Student: The target is a phosphatase from Bacillota: MKLILDAGGVLVYPAFGAWHIGPLMMETRAVETLATPEFVRAHDLCRHHLREDARIETEREELPFRRKYLETMNERMRWGFSDEELDMFARDVIENASRRMGLYSDLPDYLPKWQNRYGLGLLSDTSPSLKRVLEAGGIWRYFDAHVFSTDVGAMKPDPRMYAAIAEKLNAEPRDCLFVDDFAPNLFGAIGFGMRAVQMLRDEAADLWRAERWDGPVVRDFAELDRYAESLA

The starting minibinder is: SRLKKVRNIIFNNIKEVAKDQDAKIYYEGDDIVVKIKDAGPLLEMLSLVFYVRAKGRKITLERNLGKGEKIKVIIILVD

This is the structural model for those sequences.
């Protein structure tokens, strides 16, 4: 059996509460605007500029998409940042990704064991800079295969994502257990022939989501370990 | 201070979003406490920029401002 993990809500969480705002920008007056309906609306209108659905192979290639996102947010929020400041904030988001993303504390207790027992894949909708975070956290090396949406040019639940990670693991879909917090991604894995379990490290995550998962649920890596053993 | 200003802005935004419910919103020490029937509208606003944790009927939202400064919101679901 192969164990395939998502990153967000499974391995990493947003340390500042936001995924796309770096530590330099958190020192500015823009911080006053982040918990507002205006910010949510602006983010919803601007997030497509990040292009996690496109082929983006390097942090250098990632940078202009981050810069465009921040530029359009700056316009809509009327933050008044200069081009030089926006350039600095975009570099900060990438270079200091390890400060804006935290790792869950239970990872070292399980990832080495699971690599030896099952084999591990990482399947994430993300830009290249996530690798920096997982390397700095010392967990990148436990994964036998890594697939980002920006390697494929598509996002979950596109079947190309599941096909790519199964191929890299040299595994049949029926021999894979997929772990994610987002129900459409779990449905996509099931549709591809994998088994799936929802990770809800945060019990509140489903309080406002329209799409529901009625299959198996785990809350942390201890529960996931027990569930995976039950399938072995 | 920047911390007090940001906290007060968040308090007032919560009050505005919750205005159509019979919510109770107050400070407990430095923490914002919200007793509310339906947390959905608050979570839609806050979950983008707060780290959200829940246990039972208590939802804790925390936002790190750096330099050891934090803002904490506690939502208590009521019947």
């Amino acid at each position: 059996m192969k164990l395939i993990l998502d990153a967000g809500g499974v391995l990493v969480y947003p340390a500042f509460g936001a995924w796309h705002i770096g530590p330099l920008m958190m020192e500015t007056r823009a911080v006053e605007t982040l918990a507002t309906p205006e910010f949510v609306r602006a983010h919803d209108l601007c997030r497509h500029h990040l292009r996690e659905d496109a082929r983006i192979e390097t942090e250098r290639e990632e940078l202009p998409f981050r810069r465009k996102y921040l530029e359009t947010m700056n316009e809509r929020m009327r933050w008044g940042f200069s081009d030089e400041e926006l350039d600095m904030f975009a570099r900060d988001v990438i270079e200091n990704a390890s400060r804006r993303m935290g790792l869950y504390s239970d990872l070292p207790d399980y990832l080495p064991k699971w690599q030896n027992r099952y084999g591990l894949g990482l399947l994430s909708d993300t830009s290249p800079s996530l690798k920096r975070v997982l390397e700095a956290g010392g967990i990148w090396r436990y994964f036998d295969a890594h697939v980002f949406s920006t390697d494929v040019g598509a996002m979950k639940p596109d079947p190309r994502m599941y096909a790519a990670i199964a191929e890299k693991l040299n595994a049949e879909p029926r021999d894979c257990l997929f772990v994610d917090d987002f129900a459409p991604n779990l449905f996509g894995a099931i549709g591809f022939g994998m088994r799936a379990v929802q990770m809800l490290r945060d019990e509140a995550a489903d309080l406002w989501r329209a799409e529901r998962w009625d299959g198996p649920v785990v809350r942390d890596f201890a529960e996931l370990d027990r569930y995976a053993e039950s399938l072995a | 201070s920047r911390l007090k200003k940001v906290r007060n802005i968040i308090f007032n935004n919560i009050k505005e979003v919750a205005k159509d419910q019979d919510a109770k919103i107050y400070y407990e020490g430095d923490d914002i406490v919200v007793k509310i029937k339906d947390a959905g509208p608050l979570l839609e606003m806050l979950s983008l920029v707060f780290y959200v944790r829940a246990k039972g009927r208590k939802i804790t939202l925390e936002r790190n401002l750096g330099k050891g400064e934090k803002i904490k919101v506690i939502i208590i679901l009521v019947d």

How does it sit?

Tutor: Structures and binding outcomes here are all computed, not measured. The binder's first helix lies against target Glu32 and Ala35. Binder Leu48 and Val49 rest on a largely nonpolar patch around target Leu34, Phe39 and Val40, while its second helix and strands reach target Leu207 and Trp208.

Student: What does N13D+R63Y do? Binder Asn13 hydrogen-bonds to the backbone of target Ala35, and Arg63 to that of Val31 while touching Leu34.

Tutor: Predicted affinity rises sharply, making this the working design. Tyr63 keeps the backbone bond and meets target Met26, while Asp13 loses its bond. A ring may suit these nonpolar neighbours better than a charge, though neither replacement is isolated.

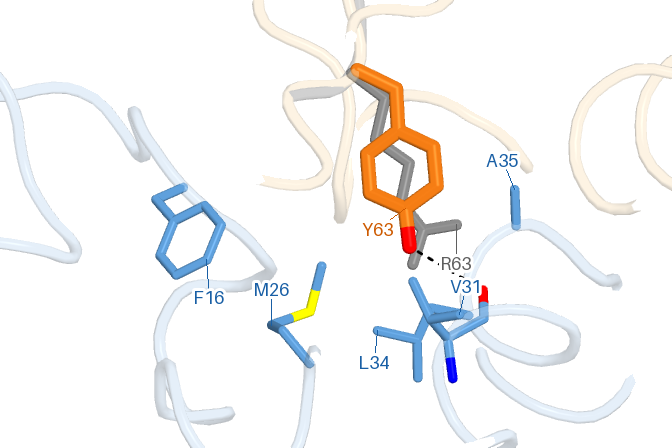
R63Y near target Met26, Val31 and Leu34, with the old side chain gray, the new orange and target residues blue. Dashes in these pictures mark polar contacts in a single prediction; the discussion ignores those that don't recur across predictions.

Student: And S47I+Y63P? Binder Ser47 touches target Trp208, and Tyr63 holds Met26 and Val31.

Tutor: This mutant is far less likely to bind, by the model, and has no reliable placement. Proline may disrupt the strand, or isoleucine may crowd Trp208.

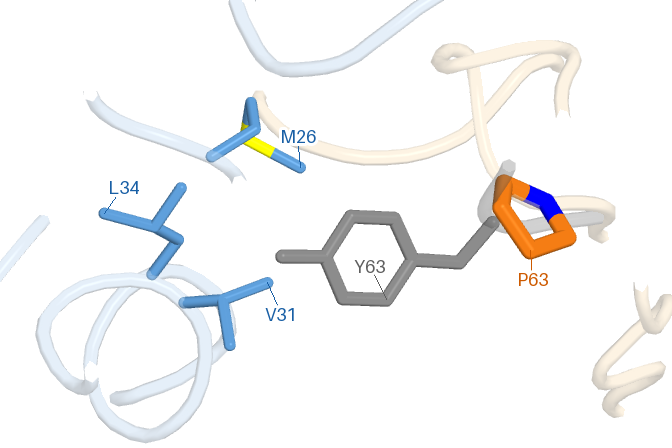
Y63P overlaid on the earlier pose, with target Met26, Val31 and Leu34.

Student: What about Y63M alone, replacing the ring that touches target Met26 and bonds to Val31?

Tutor: Predicted affinity increases, and Met63 enters the working design. The hydrogen bond goes, but the Met26 contact stays, and binder Val6, Leu46 and Val49 gain contacts with target Val31, Ala35 and Phe39, respectively. A flexible nonpolar chain may let the surfaces settle together.

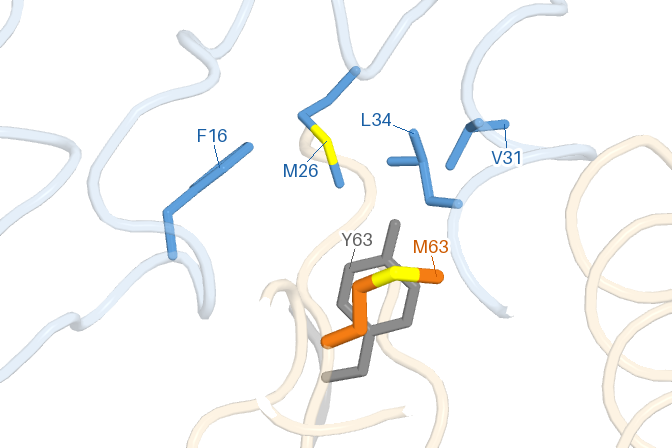
Y63M among target Phe16, Met26, Val31 and Leu34.

Student: Next is E44Y+K55R. Binder Glu44 only grazes target Val40, and Lys55 grazes Glu203.

Tutor: There is a large fall in predicted affinity. Tyr44 meets Val40 and hydrogen-bonds to target Asp44, and Arg55 bonds to the backbone of target Arg201. However, binder Val52 and Arg53 lose their hold on target Ala204 and Asp202, so the new bonds may come at the expense of the wider fit.

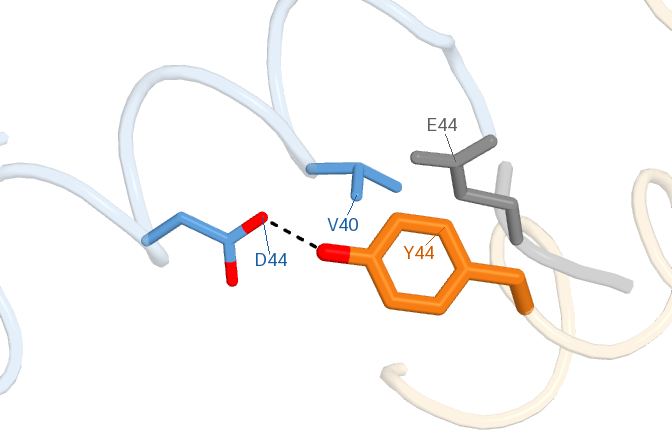
E44Y beside target Val40 and Asp44.

Student: How about E62R+L65V? Binder Glu62 skims target Gly17, and Leu65 skims Phe16, Met26, Glu27 and Val31.

Tutor: Predicted affinity falls steeply, and no dependable complex emerges. Such light contacts explain little; the charge reversal or the shorter side chain could be responsible.

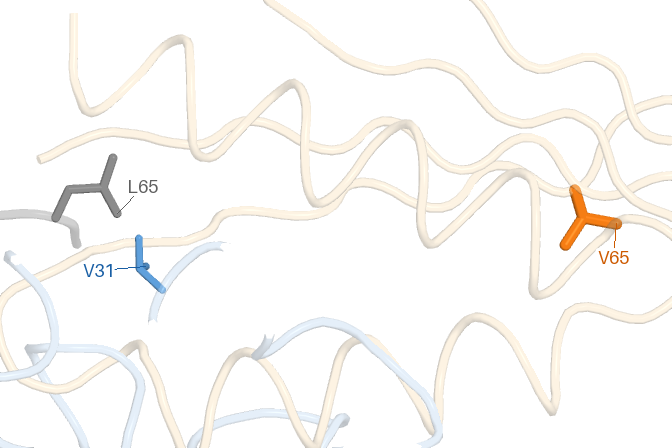
L65V overlaid on the earlier pose, near target Val31.

Student: L48A trims the binder leucine lying against target Phe39, Val40 and His43. What happens?

Tutor: By the model, it is much less likely to bind, and its position becomes uncertain. Alanine is probably too small to cover that patch, which suggests Leu48 is an anchor.

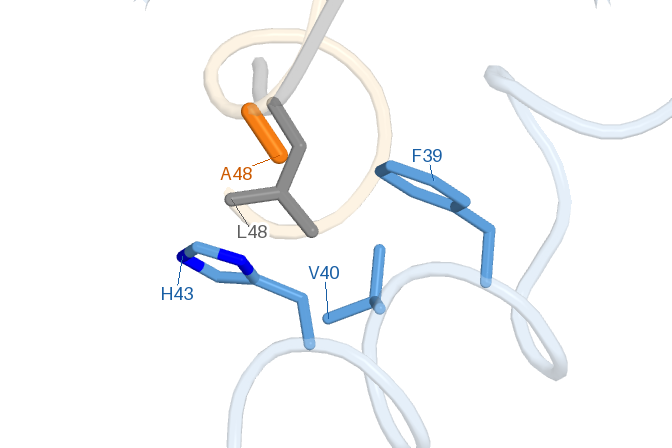
L48A with target Phe39, Val40 and His43.

Student: And E44P, at the binder glutamate that brushes target Val40?

Tutor: Predicted affinity decreases greatly. Pro44 also just brushes Val40, but binder Val6 and Leu46 lose contact with target Val31 and Ala35. Proline lacks a backbone NH and may distort the second helix.

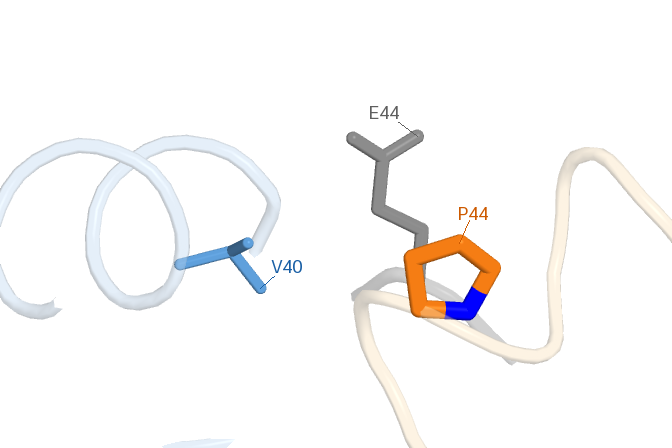
E44P next to target Val40.

Student: What of K5S+L48Y? Binder Lys5 forms a salt bridge with target Glu32 near the like-charged Arg29, and Leu48 covers the Phe39 patch.

Tutor: The mutant cannot be placed with confidence, and predicted affinity falls a long way. Tyrosine may be too bulky where leucine fits, but serine also gives up the salt bridge, so the cause is unresolved.

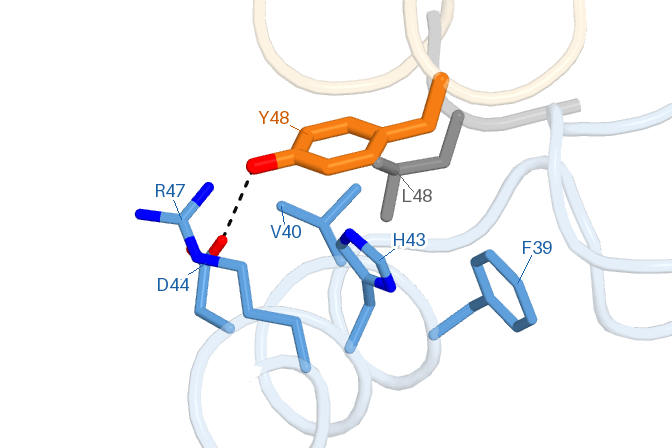
L48Y with target Phe39, Val40, His43, Asp44 and Arg47.

Student: E62Q removes the charge from a binder residue that hardly reaches target Gly17. How does it fare?

Tutor: Predicted affinity decreases sharply. Gln62 makes the same faint contact, so the interface doesn't explain it. With this and the Arg62 mutant both faring poorly, the negative charge may matter, perhaps within the binder.

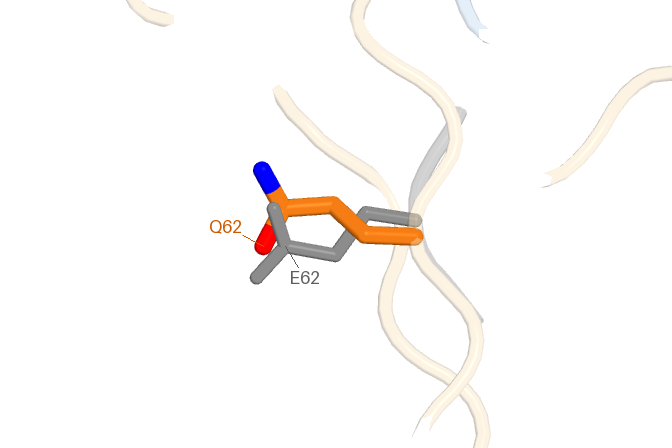
E62Q, with no target residue close enough to draw.

Student: Then K5Y+D13N? Binder Lys5 pairs with target Glu32 near Arg29, and Asp13 makes scant contact with Ala35 and Thr36.

Tutor: This one is more likely to bind, by the model, and becomes the working design. Tyr5 lies against Glu32, giving up the salt bridge but removing the likely repulsion from Arg29. Asn13 regains its bond to the Ala35 backbone, as its amide can donate a hydrogen where aspartate cannot. Either change could account for the gain.

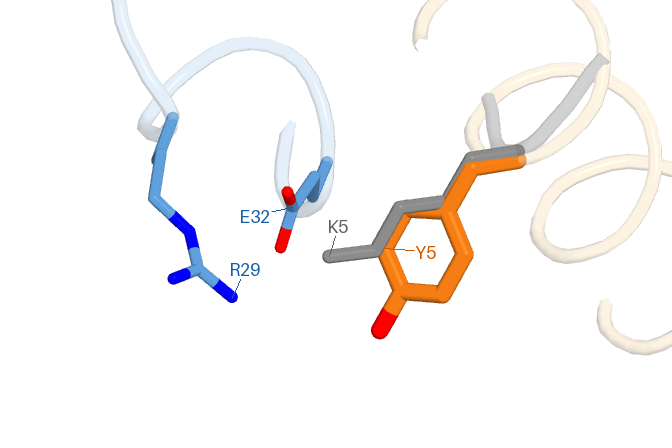
K5Y near target Arg29 and Glu32.

Student: What does F50L do? Binder Phe50 lies at the fringe of target Gly17 and Ala35.

Tutor: Predicted affinity falls. Leu50 stays just as peripheral, and binder Val49 even gains a contact with Ala35. The contacts offer no clear cause, though the ring might support the binder's loop.

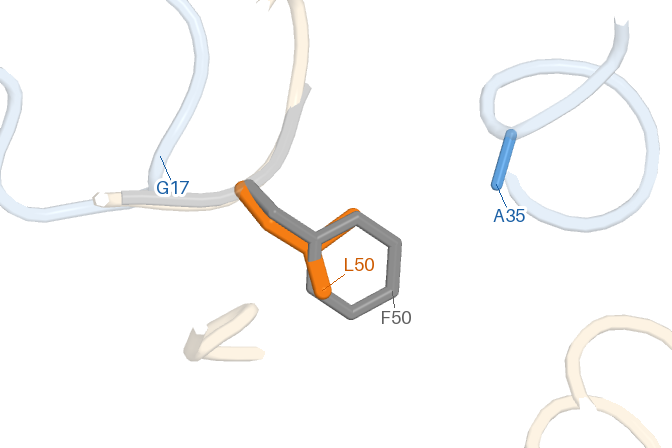
F50L with target Gly17 and Ala35.

Student: And L46I, where the binder leucine now only skims target Ala35?

Tutor: The model makes it less likely to bind. Ile46 presses closer to Ala35, but binder Ile10 loses that residue, Tyr51 loses target Pro14, and Asn64 loses its backbone bond to target Phe16. Branching close to the helix backbone may shift the binder's seating.

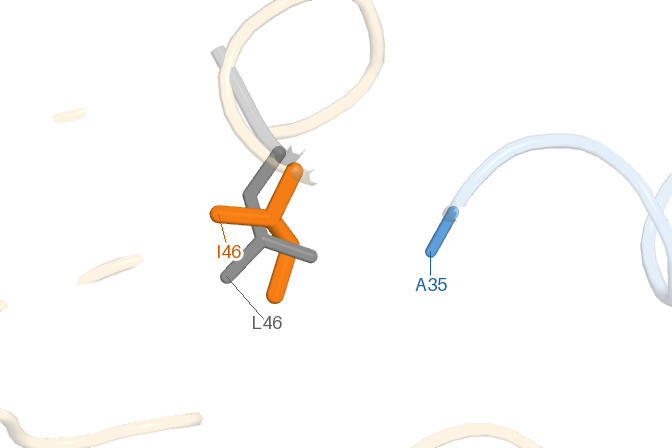
L46I beside target Ala35.

Student: How about I10V+L65F? Binder Ile10 rests on target Ala35, while Leu65 lightly touches Met26, Glu27 and Val31.

Tutor: Predicted affinity decreases. Phe65 reaches Val31, but the shorter Val10 nearly loses Ala35. Binder Arg2 and Asn64 also trade their bonds to the backbones of target Met26 and Phe16 for other partners. Either replacement could be loosening the fit.

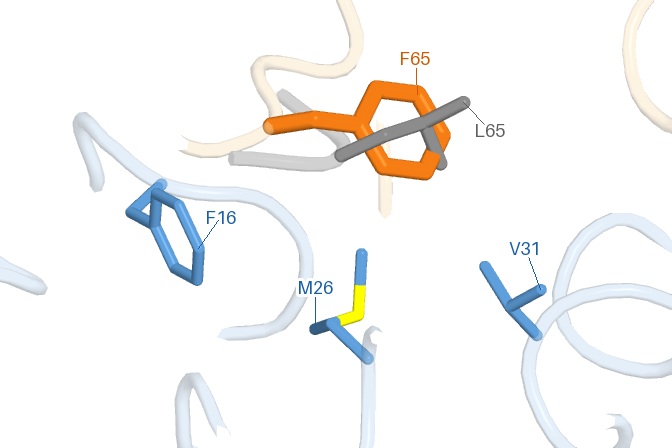
L65F among target Phe16, Met26 and Val31.

Student: What about S47R+F50Y? Binder Ser47 meets target Trp208, and Phe50 brushes Gly17 and Ala35.

Tutor: A steep fall in predicted affinity follows. Arg47 keeps Trp208 and forms a salt bridge with target Asp44, while Tyr50 remains marginal. But binder Glu44 now lies near that same aspartate, and contacts with target Met26, Asp202 and Glu203 are lost. Repulsion and a shifted fit may outweigh the bridge.

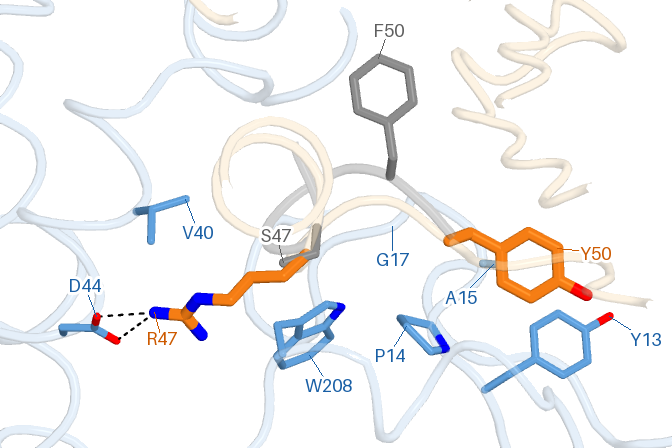
S47R+F50Y with target residues including Gly17, Val40, Asp44 and Trp208.

Student: And V49K? Binder Val49 nestles against target Ala18, Leu34 and Phe39.

Tutor: It is far less likely to bind, by the model, with no trustworthy pose. Burying a long, charged side chain among those nonpolar residues is probably costly.

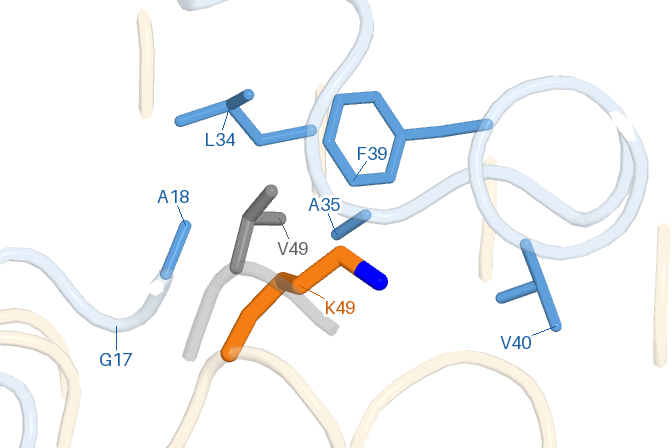
V49K with target residues including Ala18, Leu34 and Phe39.

Student: Which design is best overall?

Tutor: The working design from K5Y+D13N. It differs from the start by K5Y+R63M, has much higher predicted affinity, and is modelled with confidence: SRLKYVRNIIFNNIKEVAKDQDAKIYYEGDDIVVKIKDAGPLLEMLSLVFYVRAKGRKITLEMNLGKGEKIKVIIILVD

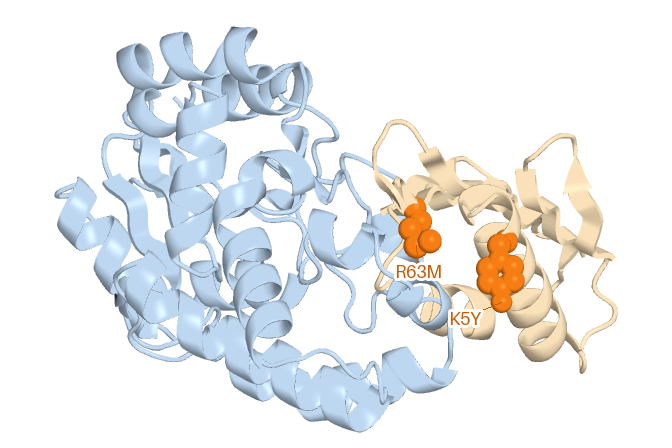
The final complex, with the target pale blue, the binder pale orange and side chains that differ from the start as orange spheres.

Student: So what does this target want?

Tutor: The predictions favor nonpolar side chains of fitting size: binder Leu48 and Val49 around target Phe39, and flexible Met63 against target Met26 and Val31. On the first helix, they favor Tyr5 at target Glu32 together with Asn13 bonding to Ala35, with Ile10 alongside. Binder Leu43, Ser47 and residues 52 to 59 hold the target stretch from Asp202 to Trp208, though no mutant isolates their contribution.

The predictions also favor keeping binder Glu44, Leu46, Phe50 and Glu62, despite their light contacts. They argue against trimming Leu48, putting a charge at 49, placing proline in the second helix, or adding polar bonds that displace existing contacts.